# Antibody design against a Capnocytophaga outer membrane protein

A glutamate on a short loop between two strands is the most distinctive residue of this site on an outer membrane beta-barrel domain-containing protein from Capnocytophaga. The binder is an antibody Fv with a heavy chain (HC) and a light chain (LC). All structures and binding outcomes here are computed predictions, with no experimental measurement behind them.

Target sequence: MKKFLFSVAFAFVSALGLAQEGGLAVKAGVNLNKMSGEGRSTDNNIGFHVGATYDYYLNEVFGIETGLLLDTKGGKRGENKGTVLGLTIPVLAKTKINVETFDVFLVAGPFANIGLVGMQDAKDAFKEGGDNRFTFGLNFGGGVEFGKFIVGAGYDLGLSEVAKDSKTKYHSIKIGVGYRF

Starting design: VH: EVQLVQSGAEVKKPGASVKVSCKASGYTDDKQWMHWVRQAPGQGLEWIGGINPSSGTTKYRQKFQGRVTMTADTSTSTVYMELSSLRSEDTAVYYCARRVESDYIGGDAGGFGVWGQGTLVTVSS VL: DVQVTQSPSSLSASVGDRVTITCRSSQSLLFLFGVLFLSWYLHKPGKAPQLLIYEASTRASGVPDRFSGSGSGTDFTLTISSLQPEDFATYYCMQDLLFPYTFGQGTKVEIK

Predicted complex (target, then binder):
């Protein structure tokens, strides 16, 4: 486990060292987060994401986007707002085509999230056999790139449970911007 | 109708650098990838790399990694390929090329159908 | 890297002959929607290469009907149904599915 985590961290840092080839981007945005399951769902709670991504191009139109982002999950029910701050690692298939003056892109693929800390009404989320720190799901998204600027939107479909036997999963609508080095 | 016009022939000594330009004329193709292909005397065609002018993204064949730099100036519809630490085996004709539209999947996803006239780079002592 | 290998390295033929050149890829060139990322080029000394076929079988604009391409997965064929005087040249296949893009070693078609 420790050697695997160091290997992943080293590979990501090495990819950042290749930022001068145009693969690296920094991204930030707003999340509309909710939790749902068994016919019930919370209201959306506003959150954020910020971090870096790296595009590894397999050819001109297709590649793999990965990254490391501070990311929020959670939801709202009435006056209770719960937010979990974690690290999201996406591994997305990405297709990008040129349309006149800009590129249009689509992404799809898995992500993993590692909860770091609970906030607001979720501050104790990871105590006492609480919520799962590790969750995963699928991301779908798209947007445009023009020059070095990126505008995108996406959806995180949680596939793992928020807590053991909760049958509740995280969902996020994400809207953001980025800059490509 | 897009045309690619390259800079003129160059003669260089080993260890020097060369910078070849490729200017696109015609309609707006400055967002499409530009590719560089070379042919050394008596050899076949060799892809060197390419650049997406809109993002500045580059991809190079590994053997050129660290010696080649591709840049783009979208205001002039020009891309550049600079090859450093020249060796005698780098003597070749260097071509820039672009894809044509694909009838099947659309967009600029066809084969390399638009080529520059070629630039001879001679590396000799 | 994806390797592509052409066969034969050279051939001699007469005007009017049917000529077949093959290209074999070290891995499948099939992509989404059934697209095959293999193209064919004609190259004469002192001139830029000329695109003949892309996506394995699609003829480029202005290329005569005598040129056709076919293939599946890893095995590809360029056929010239009736060789003309202007067709004596060196022919290259190229895979453009995965970076780095790679050309075959070339097939020289000579007058018999």
């Amino acid at each position: 486990m420790k050697k695997f985590l160091f290997s992943v961290a080293f590979a990501f840092v090495s990819a950042l060292g290749l930022a001068q080839e145009g693969g690296l981007a920094v991204k930030a945005g707003v999340n509309l987060n909710k939790m749902s399951g068994e016919g019930r769902s919370t209201d959306n709670n506003i959150g954020f994401h910020v971090g870096a991504t790296y595009d590894y191009y397999l050819n001109e139109v297709f590649g793999i986007e990965t990254g490391l982002l501070l990311d929020t999950k959670g939801g709202k029910r009435g006056e209770n707002k719960g937010t979990v701050l974690g690290l999201t690692i996406p591994v997305l298939a990405k297709t990008k085509i040129n349309v006149e003056t800009f590129d249009v892109f689509l992404v799809a693929g898995p992500f993993a999230n590692i909860g770091l800390v609970g906030m607001q009404d979720a501050k104790d989320a990871f105590k006492e056999g609480g919520d799962n720190r590790f969750t995963f799901g699928l991301n779908f998204g798209g947007g445009v790139e023009f020059g070095k600027f990126i505008v995108g939107a996406g959806y995180d479909l949680g596939l793992s449970e928020v807590a053991k036997d909760s049958k509740t999963k995280y969902h996020s609508i994400k809207i953001g911007v980025g800059y490509r080095f | 109708e897009v045309q690619l016009v390259q800079s003129g022939a160059e003669v260089k000594k080993p260890g020097a650098s060369v910078k070849v330009s490729c200017k696109a004329s015609g309609y707006t193709d400055d967002k499409q990838w530009m590719h560089w292909v070379r042919q050394a005397p008596g050899q076949g065609l060799e892809w060197i790399g390419g650049i997406n002018p809109s993002s500045g993204t580059t991809k190079y064949r590994q053997k050129f990694q660290g010696r080649v730099t591709m840049t783009a100036d979208t205001s002039t519809s020009t891309v550049y390929m600079e090859l450093s630490s020249l060796r005698s085996e780098d003597t070749a004709v260097y071509y820039c090329a672009r894809r044509v539209e694909s009838d099947y999947i659309g967009g600029d996803a066809g084969g390399f159908g638009v080529w520059g006239q070629g630039t001879l780079v001679t590396v000799s002592s | 890297d994806v390797q592509v290998t052409q066969s034969p390295s050279s051939l001699s033929a007469s005007v009017g002959d049917r000529v077949t050149i093959t290209c074999r890829s070290s891995q499948s060139l099939l992509f989404l929607f059934g697209v095959l990322f293999l193209s064919w080029y004609l190259h004469k000394p002192g001139k830029a290469p000329q695109l003949l076929i892309y996506e394995a079988s699609t003829r480029a604009s202005g290329v005569p009907d005598r040129f056709s391409g076919s293939g599946s997965g890893t095995d590809f064929t360029l056929t010239i149904s009736s060789l003309q005087p202007e067709d004596f040249a060196t022919y290259y296949c190229m895979q453009d599915l995965l970076f780095p893009y790679t050309f075959g070693q070339g097939t020289k078609v000579e007058i018999k």

Numbering runs sequentially along each chain, and residues without an HC or LC label belong to the target. At the start, the glutamate, E60, forms a salt bridge with HC R99, hydrogen-bonds to HC H35 and LC Y101, and lies against HC W33. CDR-L3 follows the adjoining strand, Y57 to N59, while CDR-H2 reaches E21 and D103. Each round alters the parent, meaning the best design so far, and is judged against it.

## 1. LC F99->M

With LC F99->M, the design is predicted to bind far worse, and the parent stays. This CDR-L3 phenylalanine lies across Y57, L58, N59 and E60, with its backbone hydrogen-bonded to that of L58. The variant cannot be placed reliably on the target. Methionine is hydrophobic too, but its flexible chain probably substitutes poorly for a flat ring.

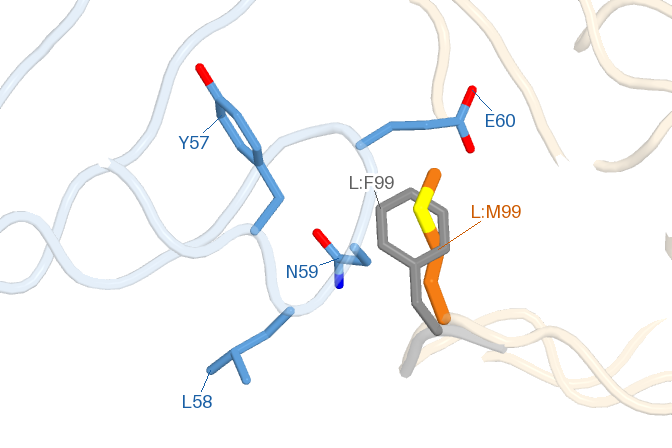
LC F99->M on the parent's pose, with the old side chain in gray, the new in orange and target residues Y57 to E60 in blue. In every panel, a dashed line is a polar contact in that particular model; a bond that most other predictions lack is treated as absent in the text.

## 2. HC T58->S and LC F31->Y

Pairing HC T58->S with LC F31->Y greatly reduces predicted binding, so neither is kept. In the parent, HC T58 in CDR-H2 shares a backbone hydrogen bond with E21, and LC F31 in CDR-L1 rests against F62. Removing a methyl group and adding a hydroxyl both look mild, and without a dependable model of the complex the loss remains unexplained.

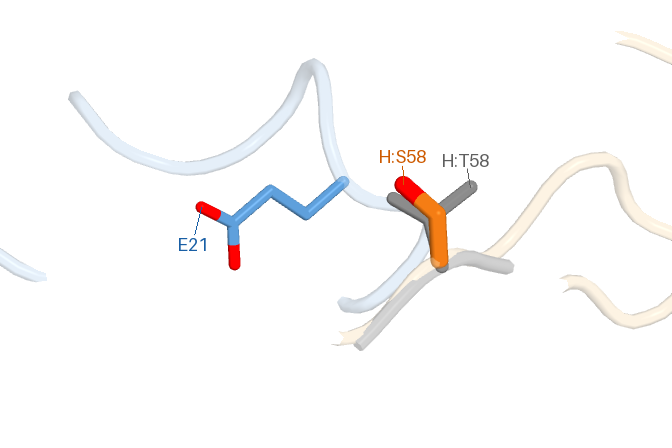
HC T58->S on the parent's pose, beside target E21.

## 3. HC W33->G, LC F99->D and LC Y101->D

The combination of HC W33->G, LC F99->D and LC Y101->D is expected to be a much weaker binder and is discarded. All three original rings touch E60, and LC Y101 also hydrogen-bonds to it. No credible pose emerges. Stripping away aromatic surface while placing acids near a glutamate is plausibly costly, though the separate effects are unknown.

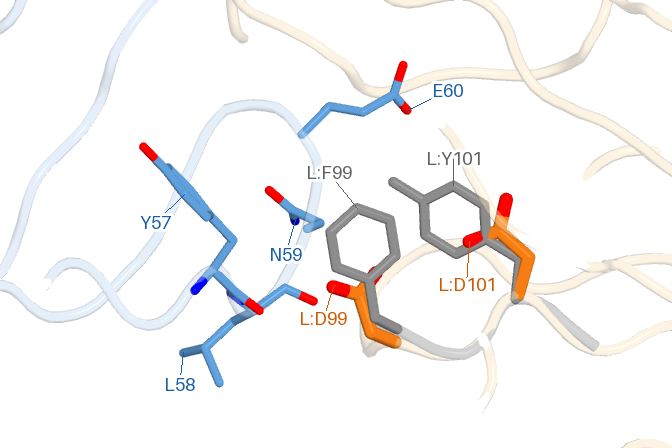
LC F99->D and LC Y101->D on the parent's pose, with target Y57 to E60.

## 4. HC S54->T and HC I105->Y

Predicted affinity is higher after HC S54->T and HC I105->Y, and this variant becomes the parent. In CDR-H2, the serine's hydrogen bond to D103 gives way to a faint contact between threonine and G147. In CDR-H3, tyrosine grazes I97, where isoleucine has no consistent partner. Such light contacts do not explain the gain, and neither change can be credited alone.

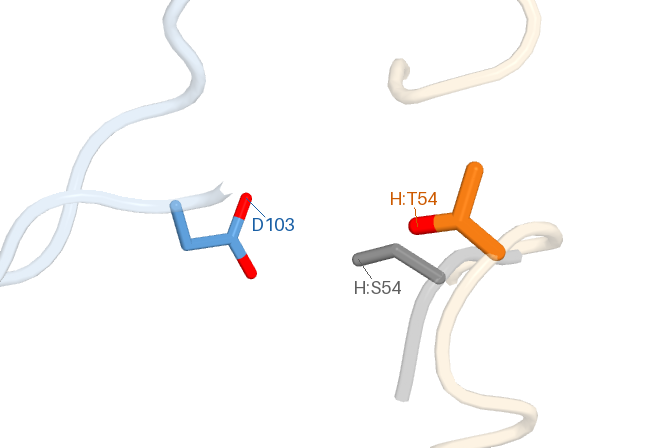
HC S54->T, shown with target D103.

## 5. LC Y101->L

The change LC Y101->L lowers predicted affinity sharply and is dropped. The parent's tyrosine, in CDR-L3, sits against N59 and E60 and hydrogen-bonds to the latter. With leucine, the position of the Fv becomes uncertain. A branched hydrocarbon offers neither a ring nor a hydroxyl, and the glutamate's surroundings probably need one or both.

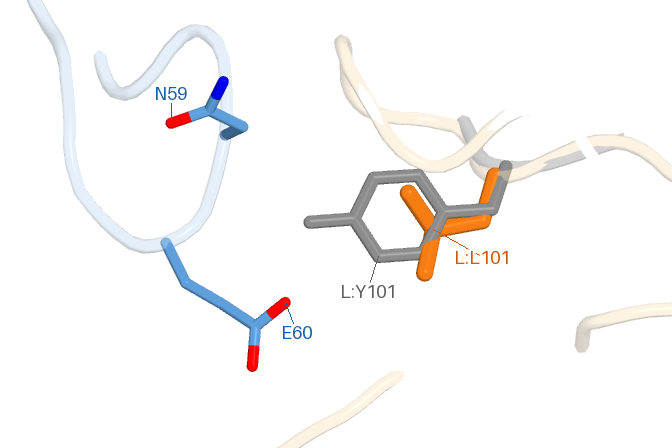
LC Y101->L on the parent's pose, next to target N59 and E60.

## 6. HC D108->K

With HC D108->K, the Fv is predicted to bind more weakly, so the parent stands. This CDR-H3 aspartate lies close to the similarly charged E60, which makes a charge reversal look attractive. Lysine, however, finds no stable contact. Its long, positive side chain may be poorly accommodated near the target's K96.

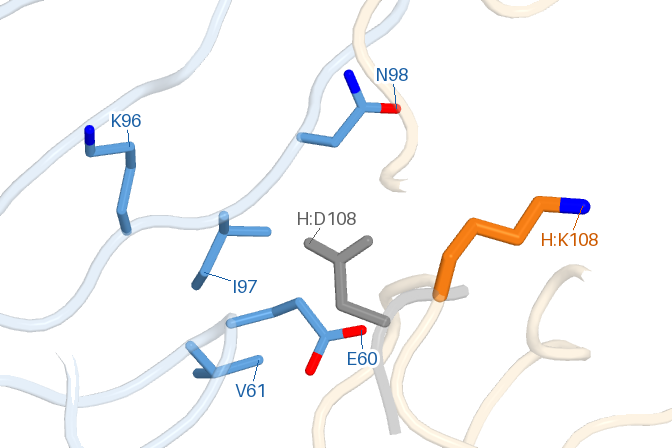
HC D108->K among target E60, V61 and K96 to N98.

## 7. HC D108->Y

Predicted binding is essentially unchanged by HC D108->Y, which is not adopted. Tyrosine removes the negative charge near E60 and settles against E60 and V61. The cost of fitting a bulky ring may offset these apparent benefits. Added contact is therefore no guarantee of a better design.

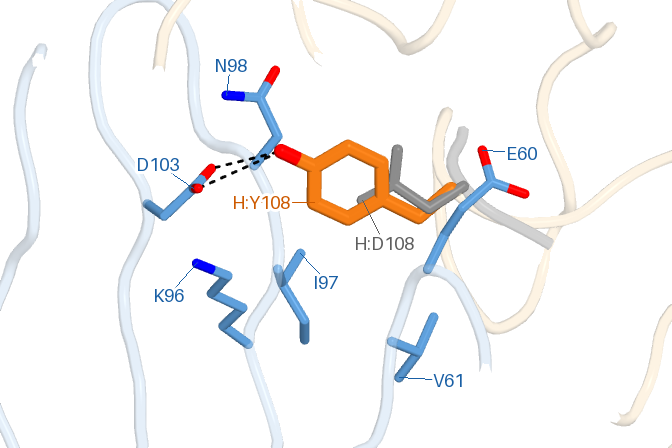
HC D108->Y with target E60, V61, K96 to N98 and D103.

## 8. LC F99->T

The LC F99->T variant is predicted to bind much more weakly and is set aside. Phenylalanine still spans Y57 to E60 in the parent, whereas threonine yields no trustworthy complex. A short, polar side chain that branches close to the backbone probably cannot cover this stretch.

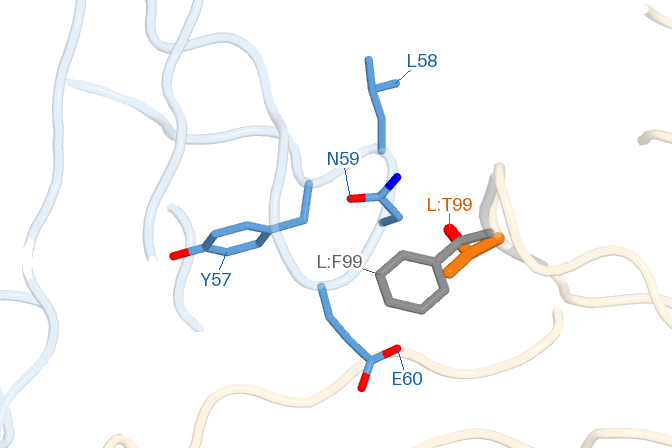
LC F99->T on the parent's pose, facing target Y57 to E60.

## 9. LC F99->Y

After LC F99->Y, predicted affinity is far lower, and phenylalanine is retained. Tyrosine preserves the ring that meets Y57, L58, N59 and E60, yet the Fv no longer docks convincingly. Aromatic character is evidently insufficient here. The added hydroxyl may lack room, or may be buried without a partner.

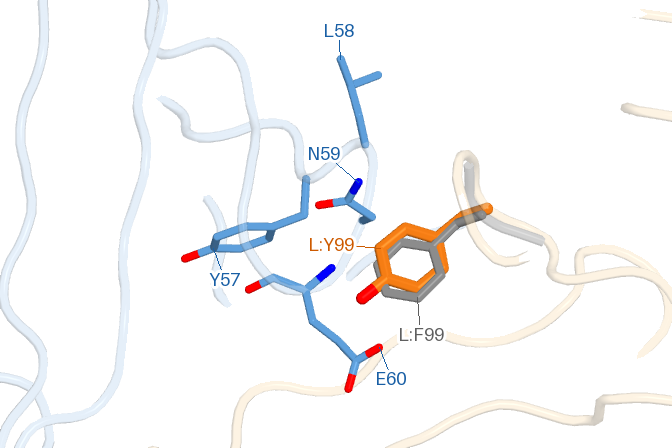
LC F99->Y on the parent's pose, alongside target Y57 to E60.

## 10. HC K31->R and HC R99->P

Together, HC K31->R and HC R99->P give a design predicted to bind far worse, and the pair is rejected. In the parent, HC K31 in CDR-H1 touches N98, E100 and T101 and hydrogen-bonds to the E100 backbone, while HC R99 in CDR-H3 pairs with E60. Proline cannot form that salt bridge and may distort the loop. It is the likelier cause, but the variant has no reliable structure and this round does not separate the changes.

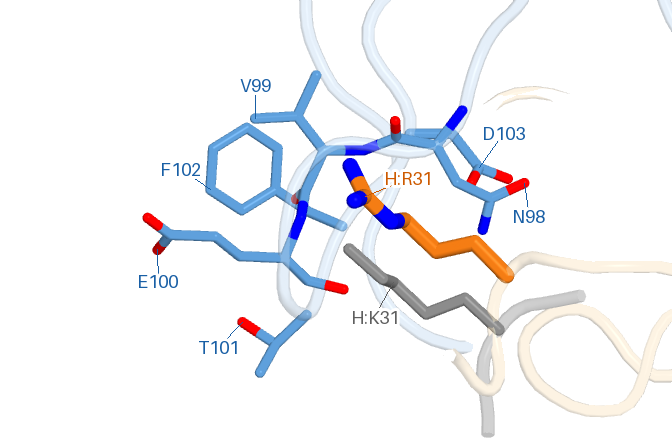
HC K31->R on the parent's pose, near target N98 to D103.

## 11. HC D108->S

Predicted binding is improved by HC D108->S, which passes into the parent. Serine only brushes E60, V61 and K96, and elsewhere HC T57 gains a hydrogen bond to the G22 backbone. Taken with lysine and tyrosine, this suggests that a small, neutral residue relieves repulsion from E60 without introducing bulk or a new charge.

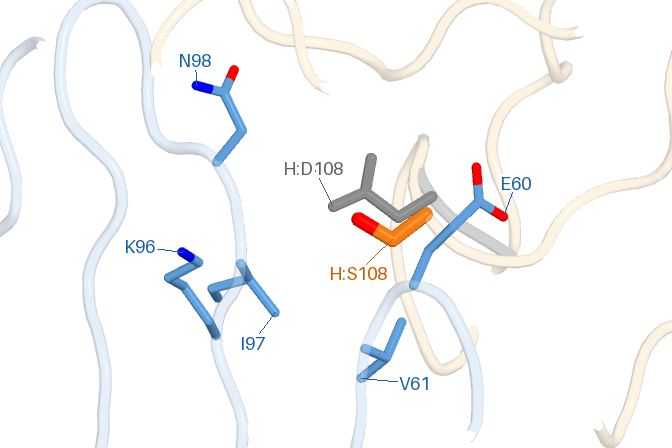
HC D108->S amid target E60, V61 and K96 to N98.

## 12. HC S55->F, HC T58->R and HC R99->Q

A design carrying HC S55->F, HC T58->R and HC R99->Q is expected to be a far weaker binder, leaving the parent in place. The two original CDR-H2 residues make backbone hydrogen bonds, HC S55 with K148 and HC T58 with E21. The variant's binding mode is unresolved. Neutral glutamine cannot replace the salt bridge from HC R99 to E60, although the larger CDR-H2 side chains could also contribute.

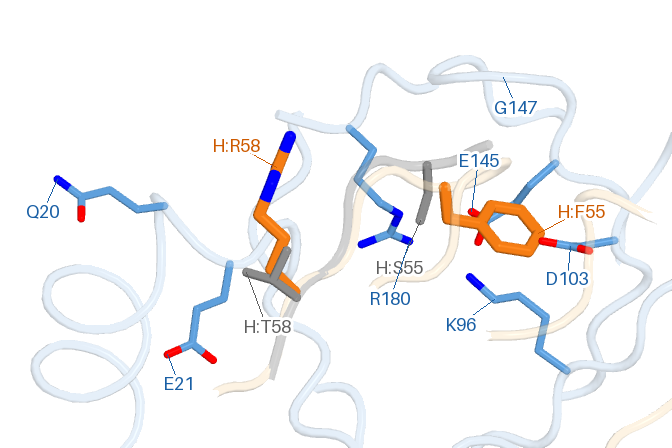
HC S55->F and HC T58->R on the parent's pose, with target residues including Q20, E21, G147 and R180.

## 13. HC S108->N, LC L98->T and LC F99->L

Combining HC S108->N, LC L98->T and LC F99->L strongly reduces predicted binding, and none is carried forward. HC S108 has only glancing contacts, but LC L98 leans on L58 and LC F99 covers Y57 to E60. No dependable pose is found. Lost hydrophobic packing in CDR-L3 is a reasonable explanation, without excluding a cost from asparagine.

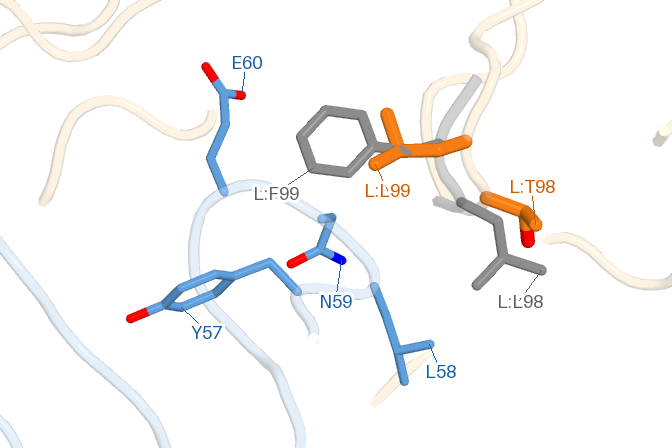
LC L98->T and LC F99->L on the parent's pose, against target Y57 to E60.

## 14. HC S55->T and LC F99->H

With HC S55->T and LC F99->H, predicted affinity is much lower, so the parent continues. The changes affect the residue that bonds to K148 and the ring that covers Y57 to E60, and the resulting complex cannot be modelled with confidence. Histidine is flat but smaller and more polar than phenylalanine. A poor fit would agree with earlier rounds, though it is not tested alone.

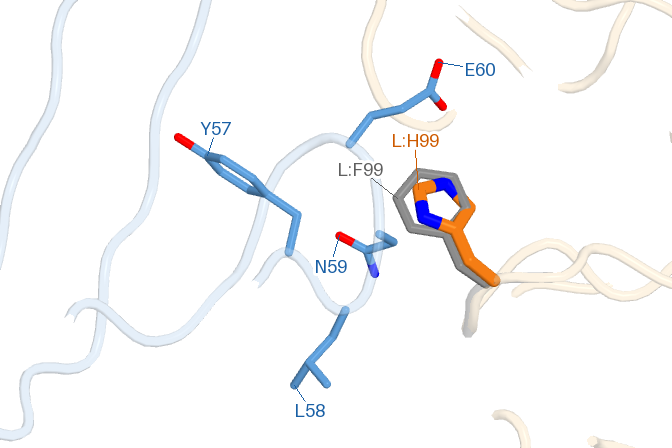
LC F99->H on the parent's pose, beside target Y57 to E60.

## 15. HC Q32->Y, HC S55->H and HC G106->I

The variant with HC Q32->Y, HC S55->H and HC G106->I is predicted to bind better and takes over as parent. Histidine lies against R180, replacing the serine's backbone bond to K148. Isoleucine gives CDR-H3 a hydrophobic contact with T95 and I97 that glycine lacks. HC position 32, in CDR-H1, has no lasting contact before or after.

The pose also shifts. HC W33 meets Y57, and HC K31 gains a bond to the E100 backbone while leaving T101. HC T57 loses its bond to G22, and HC Y105 parts from V61. The improvement belongs to the set as a whole.

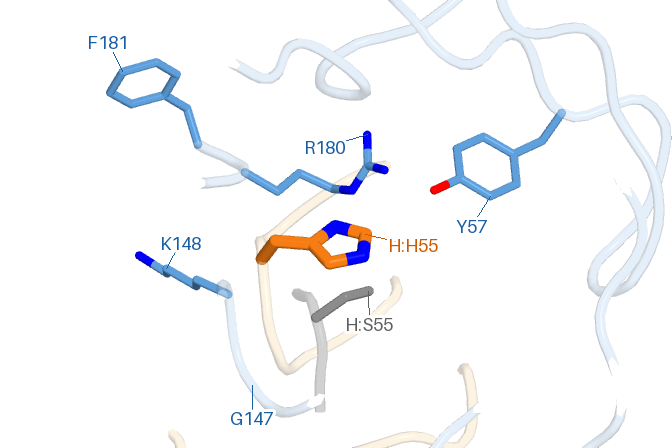
HC S55->H with target Y57, G147, K148, R180 and F181.

## 16. HC K31->R

With HC K31->R alone, the Fv is predicted to bind more tightly, and the change is kept. Lysine hydrogen-bonds to the backbone at V99 and E100. Arginine preserves these bonds, reaches the F102 backbone and forms a salt bridge with D103, probably because its broad guanidinium group can serve several acceptors at once. Elsewhere, HC Y104 replaces HC I106 against I97, and LC F99 gains contact with E60. The result strengthens suspicion of the proline in round 10, although the parent there is different.

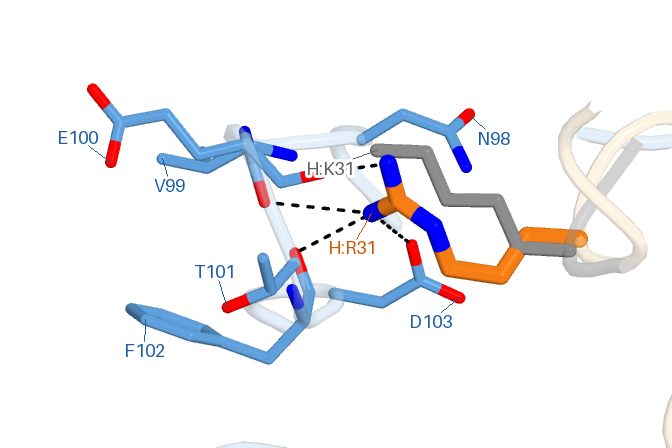
HC K31->R beside target N98 to D103.

## 17. HC H35->R and HC T54->Y

Predicted binding is reduced by HC H35->R with HC T54->Y, and neither is retained. In CDR-H1, arginine exchanges the histidine's hydrogen bond and packing with E60 for a salt bridge, but HC R99 loses its own bridge and packing there. The two arginines may compete for one carboxylate. Tyrosine extends the threonine's G147 contact to F146 and bonds to the G147 backbone. HC I106 also regains I97, while HC Y104 leaves N98. Either change could be responsible for the net loss.

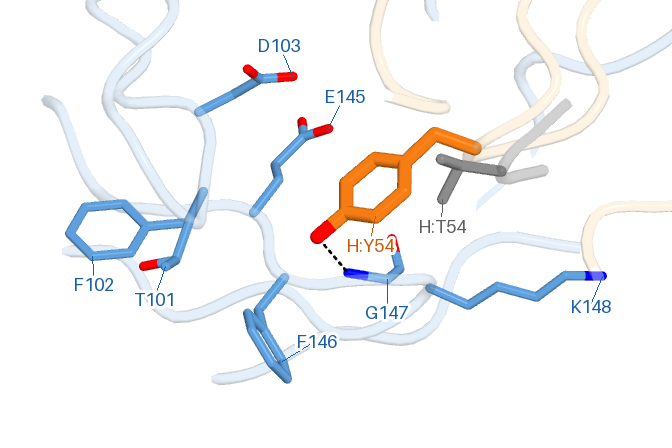
HC T54->Y with target T101 to D103 and E145 to K148.

## The resulting design and the target's preferences

The best design comes from round 16 and is expected to be a far stronger binder than the start. It carries HC K31->R, HC Q32->Y, HC S54->T, HC S55->H, HC I105->Y, HC G106->I and HC D108->S, with the LC unaltered.

Final design: VH: EVQLVQSGAEVKKPGASVKVSCKASGYTDDRYWMHWVRQAPGQGLEWIGGINPTHGTTKYRQKFQGRVTMTADTSTSTVYMELSSLRSEDTAVYYCARRVESDYYIGSAGGFGVWGQGTLVTVSS VL: DVQVTQSPSSLSASVGDRVTITCRSSQSLLFLFGVLFLSWYLHKPGKAPQLLIYEASTRASGVPDRFSGSGSGTDFTLTISSLQPEDFATYYCMQDLLFPYTFGQGTKVEIK

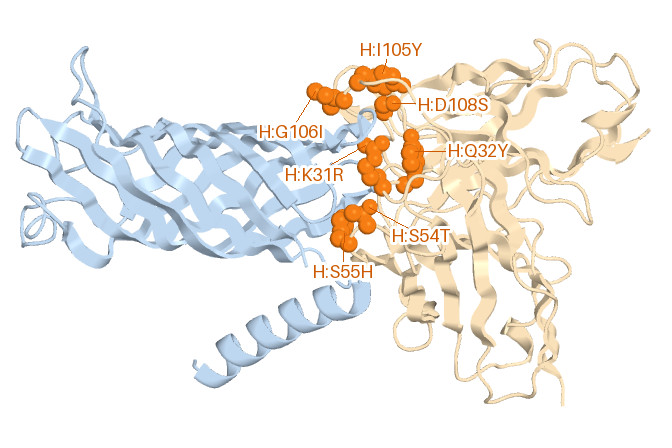
The final complex, with the target in pale blue, the binder in pale orange and side chains that differ from the start as orange spheres.

The predictions favor a binder that surrounds E60 with complementary groups: arginine at HC 99 for the salt bridge, histidine at HC 35 and tyrosine at LC 101 for hydrogen bonds, and tryptophan at HC 33 for packing. Of these, only LC 101 is tested in isolation. The clearest preference is for phenylalanine at LC 99, covering Y57 to E60, where even methionine and tyrosine fare far worse.

Around this core, the predictions favor arginine at HC 31 to engage the target from V99 to D103, and a small, neutral residue at HC 108. Histidine at HC 55 and isoleucine at HC 106 supply further packing, with support only as part of a group. The changes to avoid are those that replace the CDR-L3 rings, disturb the HC R99 salt bridge or crowd extra charge of either sign around E60.